The starting design is a 79-residue minibinder that lays its fourth strand along a strand of the uncharacterized protein MG029 from Mycoplasma genitalium, while its helices rest against the target's helices.

Target: MKKILVIVYPEMNDVEYTNVMVVFSFIKTIQTTCYHHSLKKITASNGVVEVNNIVNTINLSEFDAVYIPGGIGATKHLDKDEKLLKTINYFKVNNLYLFAICDTPNVLFKHGIITKDEIYSSFPNPNLVMSENRSTAKVTVANKLITARSAGCALEFATVIVCTFLKDNTLNELVHKRLFGSEIKD

Starting binder: MPKSEIRRQVAEKLKREHGMDVDEGKSQVTQVGPGRYIVKAFPKKKDRLKRFGTDYLIVGVKVENDEALIKYIELGENN

This is the structural model for those sequences.
């Protein structure tokens, strides 16, 4: 059983949250926990997604990885949230998996959680400082840092995550069949 | 290490460790420094990455003790 901490915060991207979470839900050996340090309800940026099942107290040592969605809330809220950034940094300094998408990798670079020597994908936000090692690729895997460029990359990003995180090359086909509704024998 | 062995080891590791099935014979190996290579790899037609619209991979490789170590993988698309 692999445990993923999912950081939820105001105005995170609806698609990036839902598409990644649905892929994780296909995998019986993955367990997710939605976390915020104080909020009990989170409304995503387009108002389509509302997260209500949020834990405010956790033991970080129980988790193998962290996932942080992106969106306009990454610069508006995550960027200014020292408690969430410290929680995310725990995974980096303990050499655990970190999954981030869209503007979130840019915010993590700004705060030194992603370092100048690391290759990562991110949203090409003209208002943010970009590392010389920022990649324009849809998805980048660099050791335990897995990042993606934008919402349109979220399903492929999540597929790469589960195959890499679980080291199981059979999950690519399972996830794809479940996403596209191929005829699957249960 | 010969380029053909780099292609073989990278293809094996991409499949085993990342679920990425590439056409080993089409991979393009470029040396960029002592023991450092860039491998441009191409998902097989049936691989699920190709069906997501990924056209190629850029794989950063360091060769140590007859082993091709993958340092990073970038999923790319043609323009």

Residues numbered above 79 here are the target's; the rest are the binder's. Binder I73 and L75 pair through their backbones with target K138, V139 and V141. On the binder's second helix, F52 sits against target L155, E156, H176 and F180.

All structures are modelled, and computation rather than measurement decides whether an edit strengthens, weakens or preserves binding. Each candidate is built from and compared with the parent, the best design so far.

Does F52→L + G53→L + K71→W make a weaker binder? F52 lies against the target's helices, loop residue G53 grazes K138, and strand residue K71 skims V141 to N143.

Result: Yes, far weaker in prediction. L52 keeps F180 and reaches T159 but loses L155, E156 and H176, while L53 and W71 make only glancing contact. Losing the aromatic ring is a plausible cause, though replacing glycine could also strain the loop.

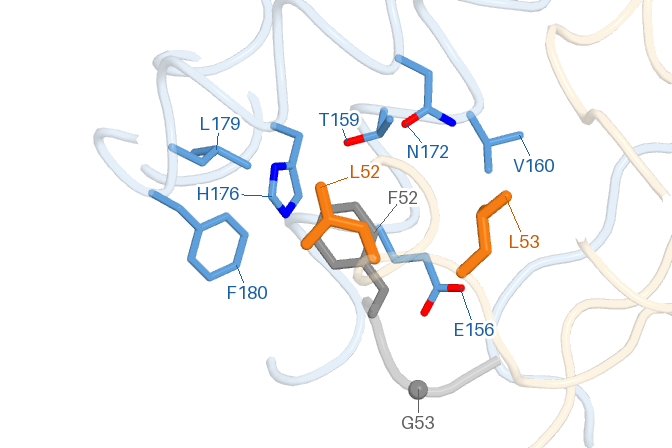
F52→L and G53→L near target E156, T159 and F180, with old side chains gray, new ones orange and target residues blue. Here and below, any dashes link polar atoms that lie close in one sampled model; the text counts only contacts that most of the models share.

Is G19→S + D47→Y + L49→H better, worse or a tie? In the loops, G19's backbone hydrogen-bonds to N172 and D47 brushes it; helical L49 rests on E156.

Result: A predicted tie, so the parent stays. S19 meets C163 and the D168 backbone, and H49 hydrogen-bonds to E156 and N172. Losses elsewhere, including T54's bond to K138, may offset these gains.

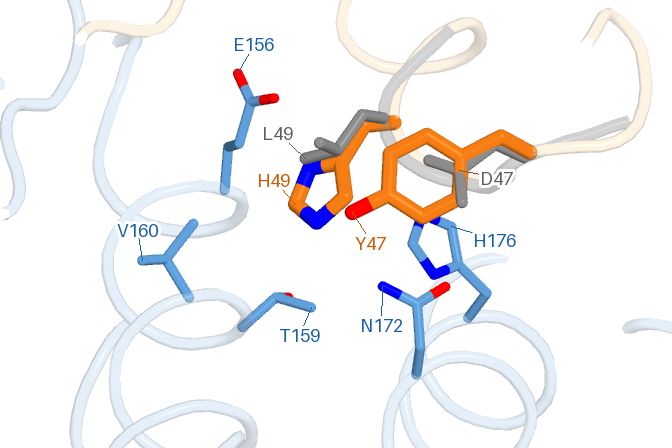
L49→H and D47→Y beside target E156, T159 and N172.

How does R48→F + T54→A + Y72→G affect the favorability of binding? Helical R48 touches N172 and H176, loop residue T54 hydrogen-bonds to K138 and E156, and strand residue Y72 covers I119 and A142.

Result: Computed favorability drops sharply, and no reliable binding arrangement emerges. Removing T54's hydroxyl and putting flexible glycine in the pairing strand are both plausible causes.

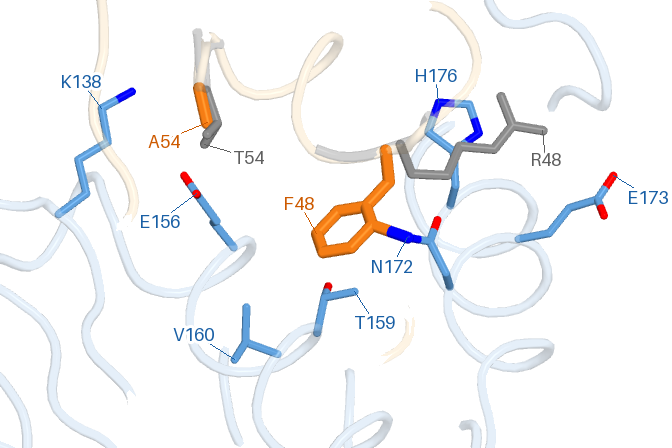
R48→F and T54→A with target K138, E156, N172 and H176.

Would K46→H + R48→L + G60→R weaken binding? R48 leans on N172 and H176, while loop residue K46 and third-strand G60 have no lasting target contact.

Result: No, predicted binding is stronger, and this becomes the parent. L48 nestles against T159, V175, H176 and F180, H46 reaches K185 and D186, and R60 meets I119. Leucine probably suits that largely nonpolar patch better than charged arginine, but any of the edits could contribute.

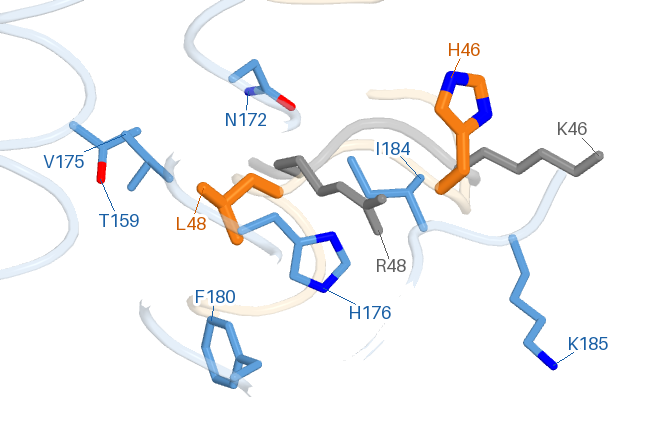
R48→L and K46→H among target V175, H176, F180 and K185.

Better, worse or tie for R51→E? On the second helix, R51 hydrogen-bonds to H176 and S182 and lies against H176 and F180.

Result: A computed tie. E51 retains only the F180 contact despite no clear penalty, suggesting that arginine's hydrogen bonds add little, perhaps because water can replace them.

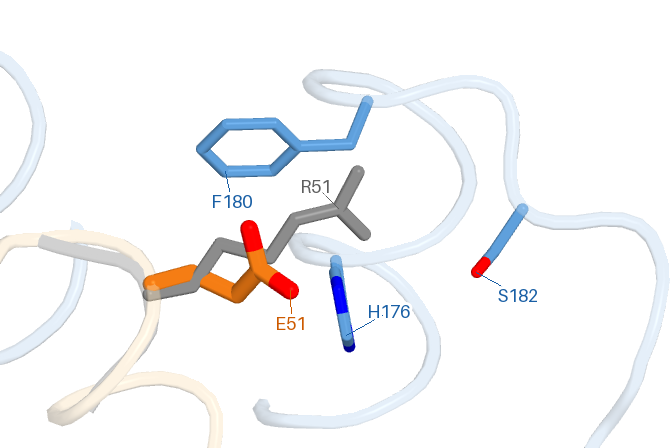
R51→E beside target H176, F180 and S182.

What does F52→Y do to the favorability of binding? The parent's ring contacts L155, E156, L179 and F180.

Result: It is predicted to stay about level, and F52 remains. Tyrosine preserves most of the packing, trading L179 for contact and a hydrogen bond with T159. The site appears to accept either aromatic ring.

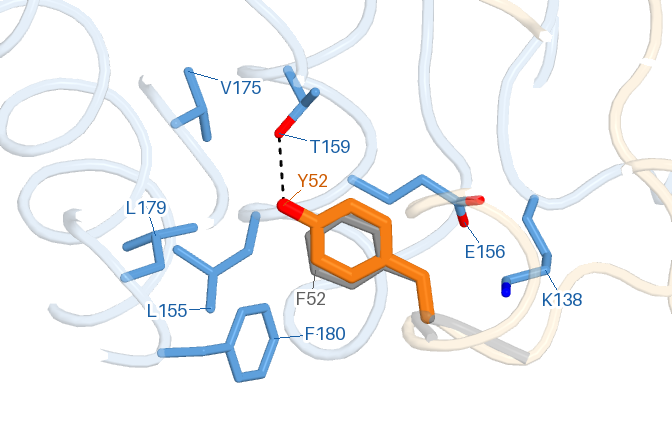
F52→Y among target L155, E156, T159 and F180.

Is the binder weaker with R51→F, which replaces the arginine bonded to H176 and S182?

Result: Not weaker, just about equivalent in the model, so R51 stays. F51 rests on H176 and F180 without those bonds. With positive, negative and aromatic side chains faring alike, this position looks permissive.

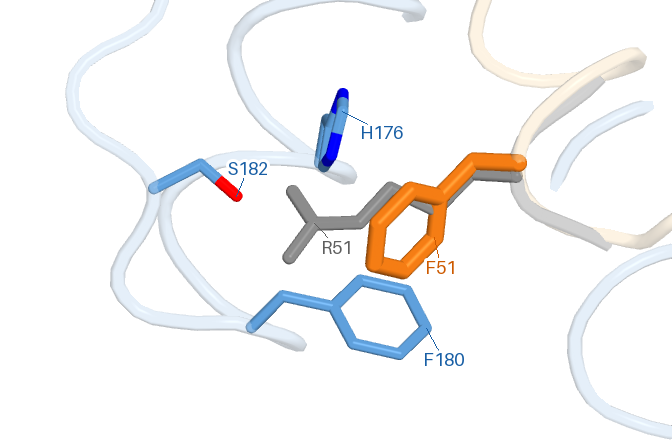
R51→F beside target H176, F180 and S182.

Which fits E17→D + H46→E + L48→R + R51→F: better, worse or tie? First-helix E17 grazes C163, T164 and K167; H46 touches K185 and D186; L48 and R51 both contact H176 and F180.

Result: Worse, by prediction. E46 and R48 find no stable partners, and F51 only brushes E156. Since R51→F alone is tolerated, likelier causes are the lost leucine packing and repulsion between E46 and target D186.

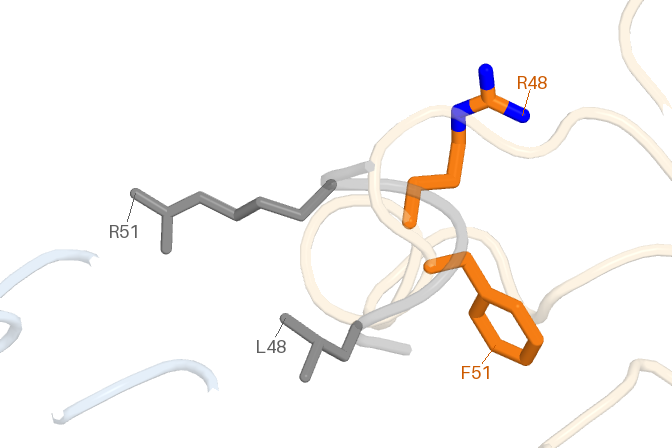
L48→R and R51→F, with the parent overlaid on the new pose and no target residue near enough to draw.

How does binding respond to I73→S? In the fourth strand, I73 both pairs with V141's backbone and packs against that residue.

Result: Modelled binding becomes far less favorable. S73 keeps the backbone pairing but loses the packing. This single edit suggests that pairing is not enough: small, polar serine cannot cover valine as isoleucine does, and it also favors strands less.

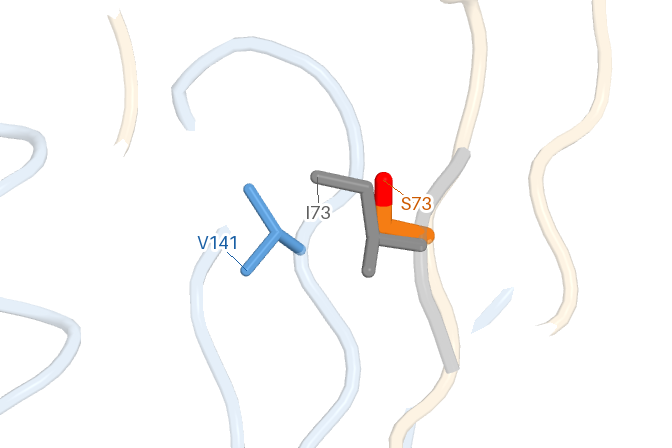
I73→S opposite target V141.

Might K15→S + H46→W + T54→E weaken the binder? First-helix K15 skims N169, H46 meets K185 and D186, and T54 hydrogen-bonds to K138 and E156.

Result: Yes, weaker binding is predicted. S15 bonds to N169, but W46 has no settled contact. E54 forms a salt bridge with K138 while sitting close to negatively charged E156. That repulsion, or the loss of H46's contacts, may outweigh the gains.

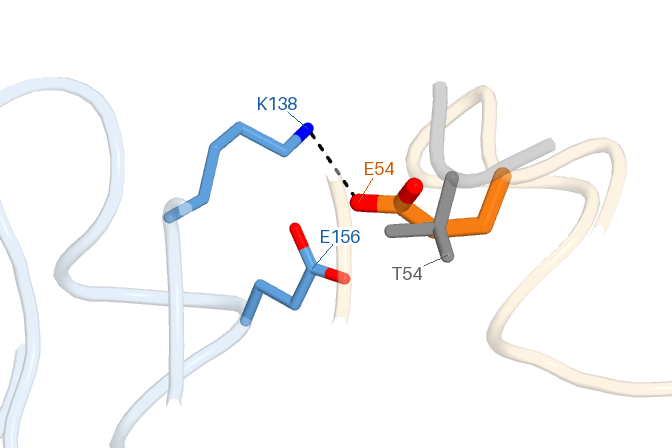
T54→E with target K138 and E156.

Would you tag E17→D + H18→N + M20→F + D47→S better, worse or tie? In the first helix, E17 grazes T164 and H18 packs and hydrogen-bonds there; in the loops, M20 touches V160 and D47 has no regular partner.

Result: Better in the computation, and all these edits carry forward. N18 keeps the T164 bond, F20 covers V160, and F52 gains T159, while D17 and S47 remain peripheral. Rigid phenylalanine may fit V160 better than flexible methionine, but the contacts do not clearly explain the gain.

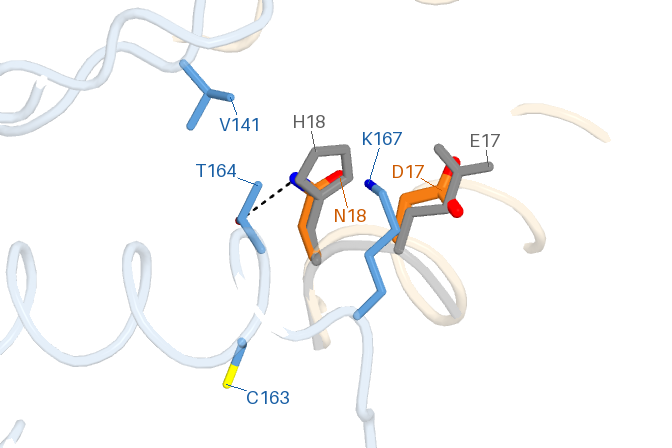
H18→N and E17→D near target C163, T164 and K167.

How is the favorability of binding affected by F20→V + F52→K + I73→L? F20 covers V160, F52 sits in the patch around L155 and F180, and I73 lies against V141.

Result: It falls steeply in prediction, and the binder cannot be placed with confidence. Putting charged lysine among nonpolar residues is probably costly, although the other edits also alter hydrophobic contacts.

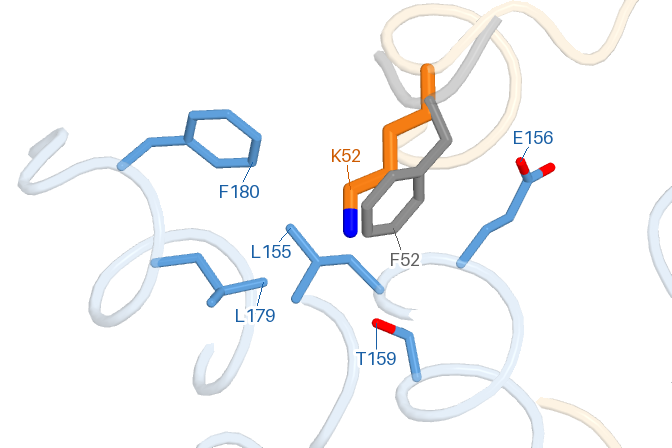
F52→K among target L155, E156, L179 and F180.

Does Y72→T give a weaker binder? Y72 contacts I119 and A142 and hydrogen-bonds to the D117 backbone.

Result: No, it is predicted to be slightly stronger and becomes the parent. T72 gives up the bond but keeps both packing partners, and E74 gains T140. Threonine's preference for strands may steady the pairing edge.

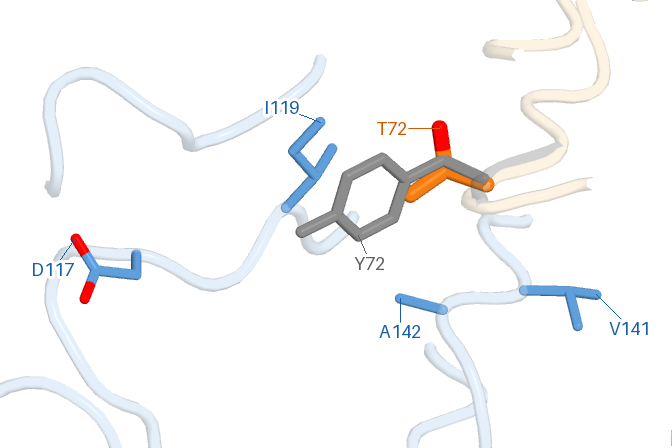
Y72→T near target D117, I119 and A142.

Is N18→R + T54→Y + E74→F better, worse or a tie? N18 hydrogen-bonds to T164, T54 to K138 and E156, and strand residue E74 to S135.

Result: Far worse in the model, with no dependable pose from which to read contacts. Each edit swaps a hydrogen-bonding side chain for a bulkier one, so crowding and lost bonds are plausible, though no single edit can be blamed.

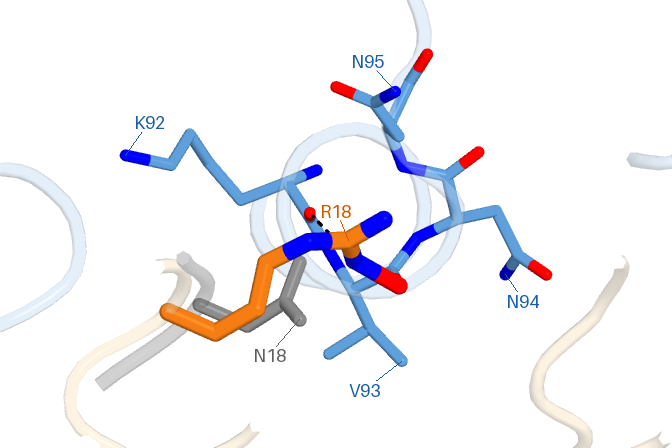
N18→R with target K92, V93, N94 and N95, the parent overlaid on the new pose.

Does E74→T shift the favorability of binding? Besides bonding to S135, E74 lies along I119, A137 and T140.

Result: Computed binding is essentially unaffected, and E74 stays. T74 retains A137 and T140, suggesting that the charge and the S135 bond are dispensable when some packing remains.

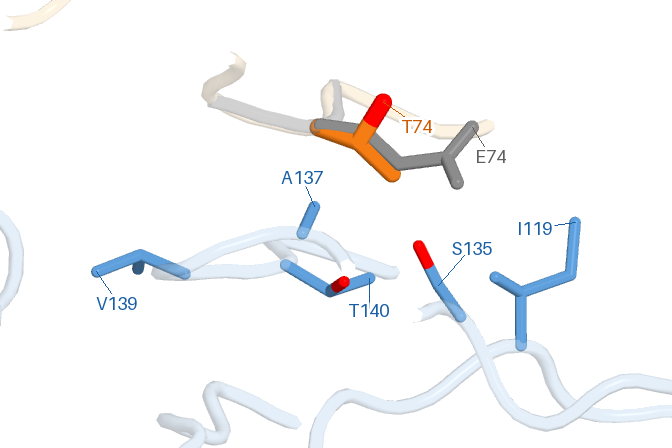
E74→T beside target S135, A137 and T140.

Is binding weaker with K15→H + F20→Y + H46→Q + E74→S? K15's backbone bonds to N169, F20 covers V160, H46 meets K185 and D186, and E74 contacts I119, S135, A137 and T140.

Result: Yes, it is expected to be weaker. H15 keeps the backbone bond, but Y20 only skims V160 and N172, Q46 loses touch, and S74 has just a hydrogen bond to T140. Reduced packing at several sites probably adds up.

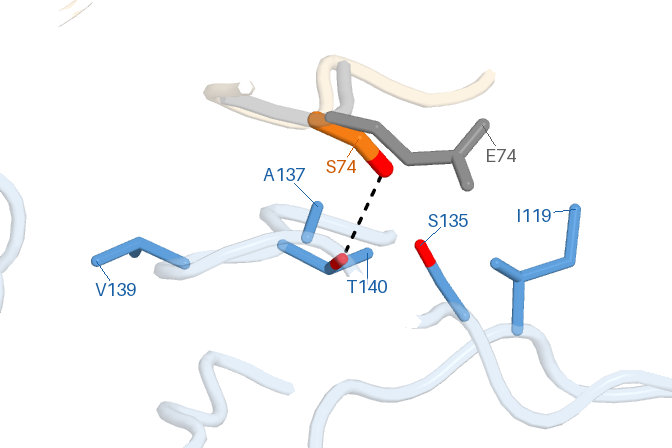
E74→S beside target S135, A137 and T140.

Better, worse or tie for P2→L + L48→F + K71→Q? Loop residue P2 has no persistent contact, L48 touches N172, H176 and F180, and K71 grazes V141 to N143.

Result: A predicted tie, leaving the parent in place. F48 settles against T159 and N172, while L2 and Q71 add no contacts. Position 48 seems to accept more than one hydrophobic shape.

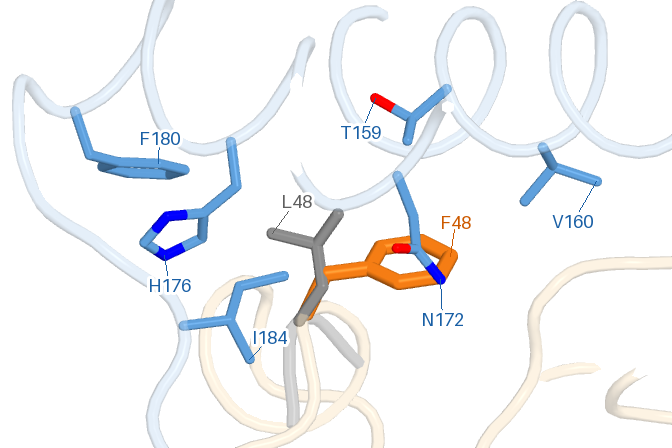
L48→F among target T159, N172, H176 and F180.

The best design overall is the Y72→T candidate, predicted to bind far better than the start. It carries E17→D + H18→N + M20→F + K46→H + D47→S + R48→L + G60→R + Y72→T.

Final binder: MPKSEIRRQVAEKLKRDNGFDVDEGKSQVTQVGPGRYIVKAFPKKHSLLKRFGTDYLIVRVKVENDEALIKTIELGENN

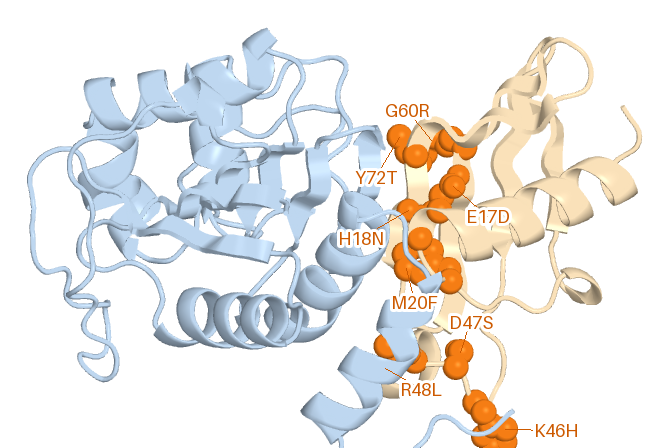
The whole final complex, with the target pale blue, the binder pale orange and side chains that differ from the start as orange spheres.

Against this target, the predictions favor a binder strand paired with target K138 to V141, with hydrophobic I73 covering V141 and L75 continuing the pairing. They also favor phenylalanine or tyrosine at binder position 52, against target L155 and F180. Less certainly, because the evidence comes from combined edits, they favor leucine or phenylalanine at 48, phenylalanine at 20, histidine at 46, and small, hydrogen-bonding threonine at 54 beside target K138 and E156.

Threonine is slightly preferred to tyrosine at 72 and tolerated at 74, while position 51 accepts varied chemistry. The clearest thing to avoid is serine at 73. Candidates with leucine or lysine at 52, arginine at 48, glycine at 72, or alanine, glutamate or tyrosine at 54 also have weaker predicted binding, though always alongside other edits.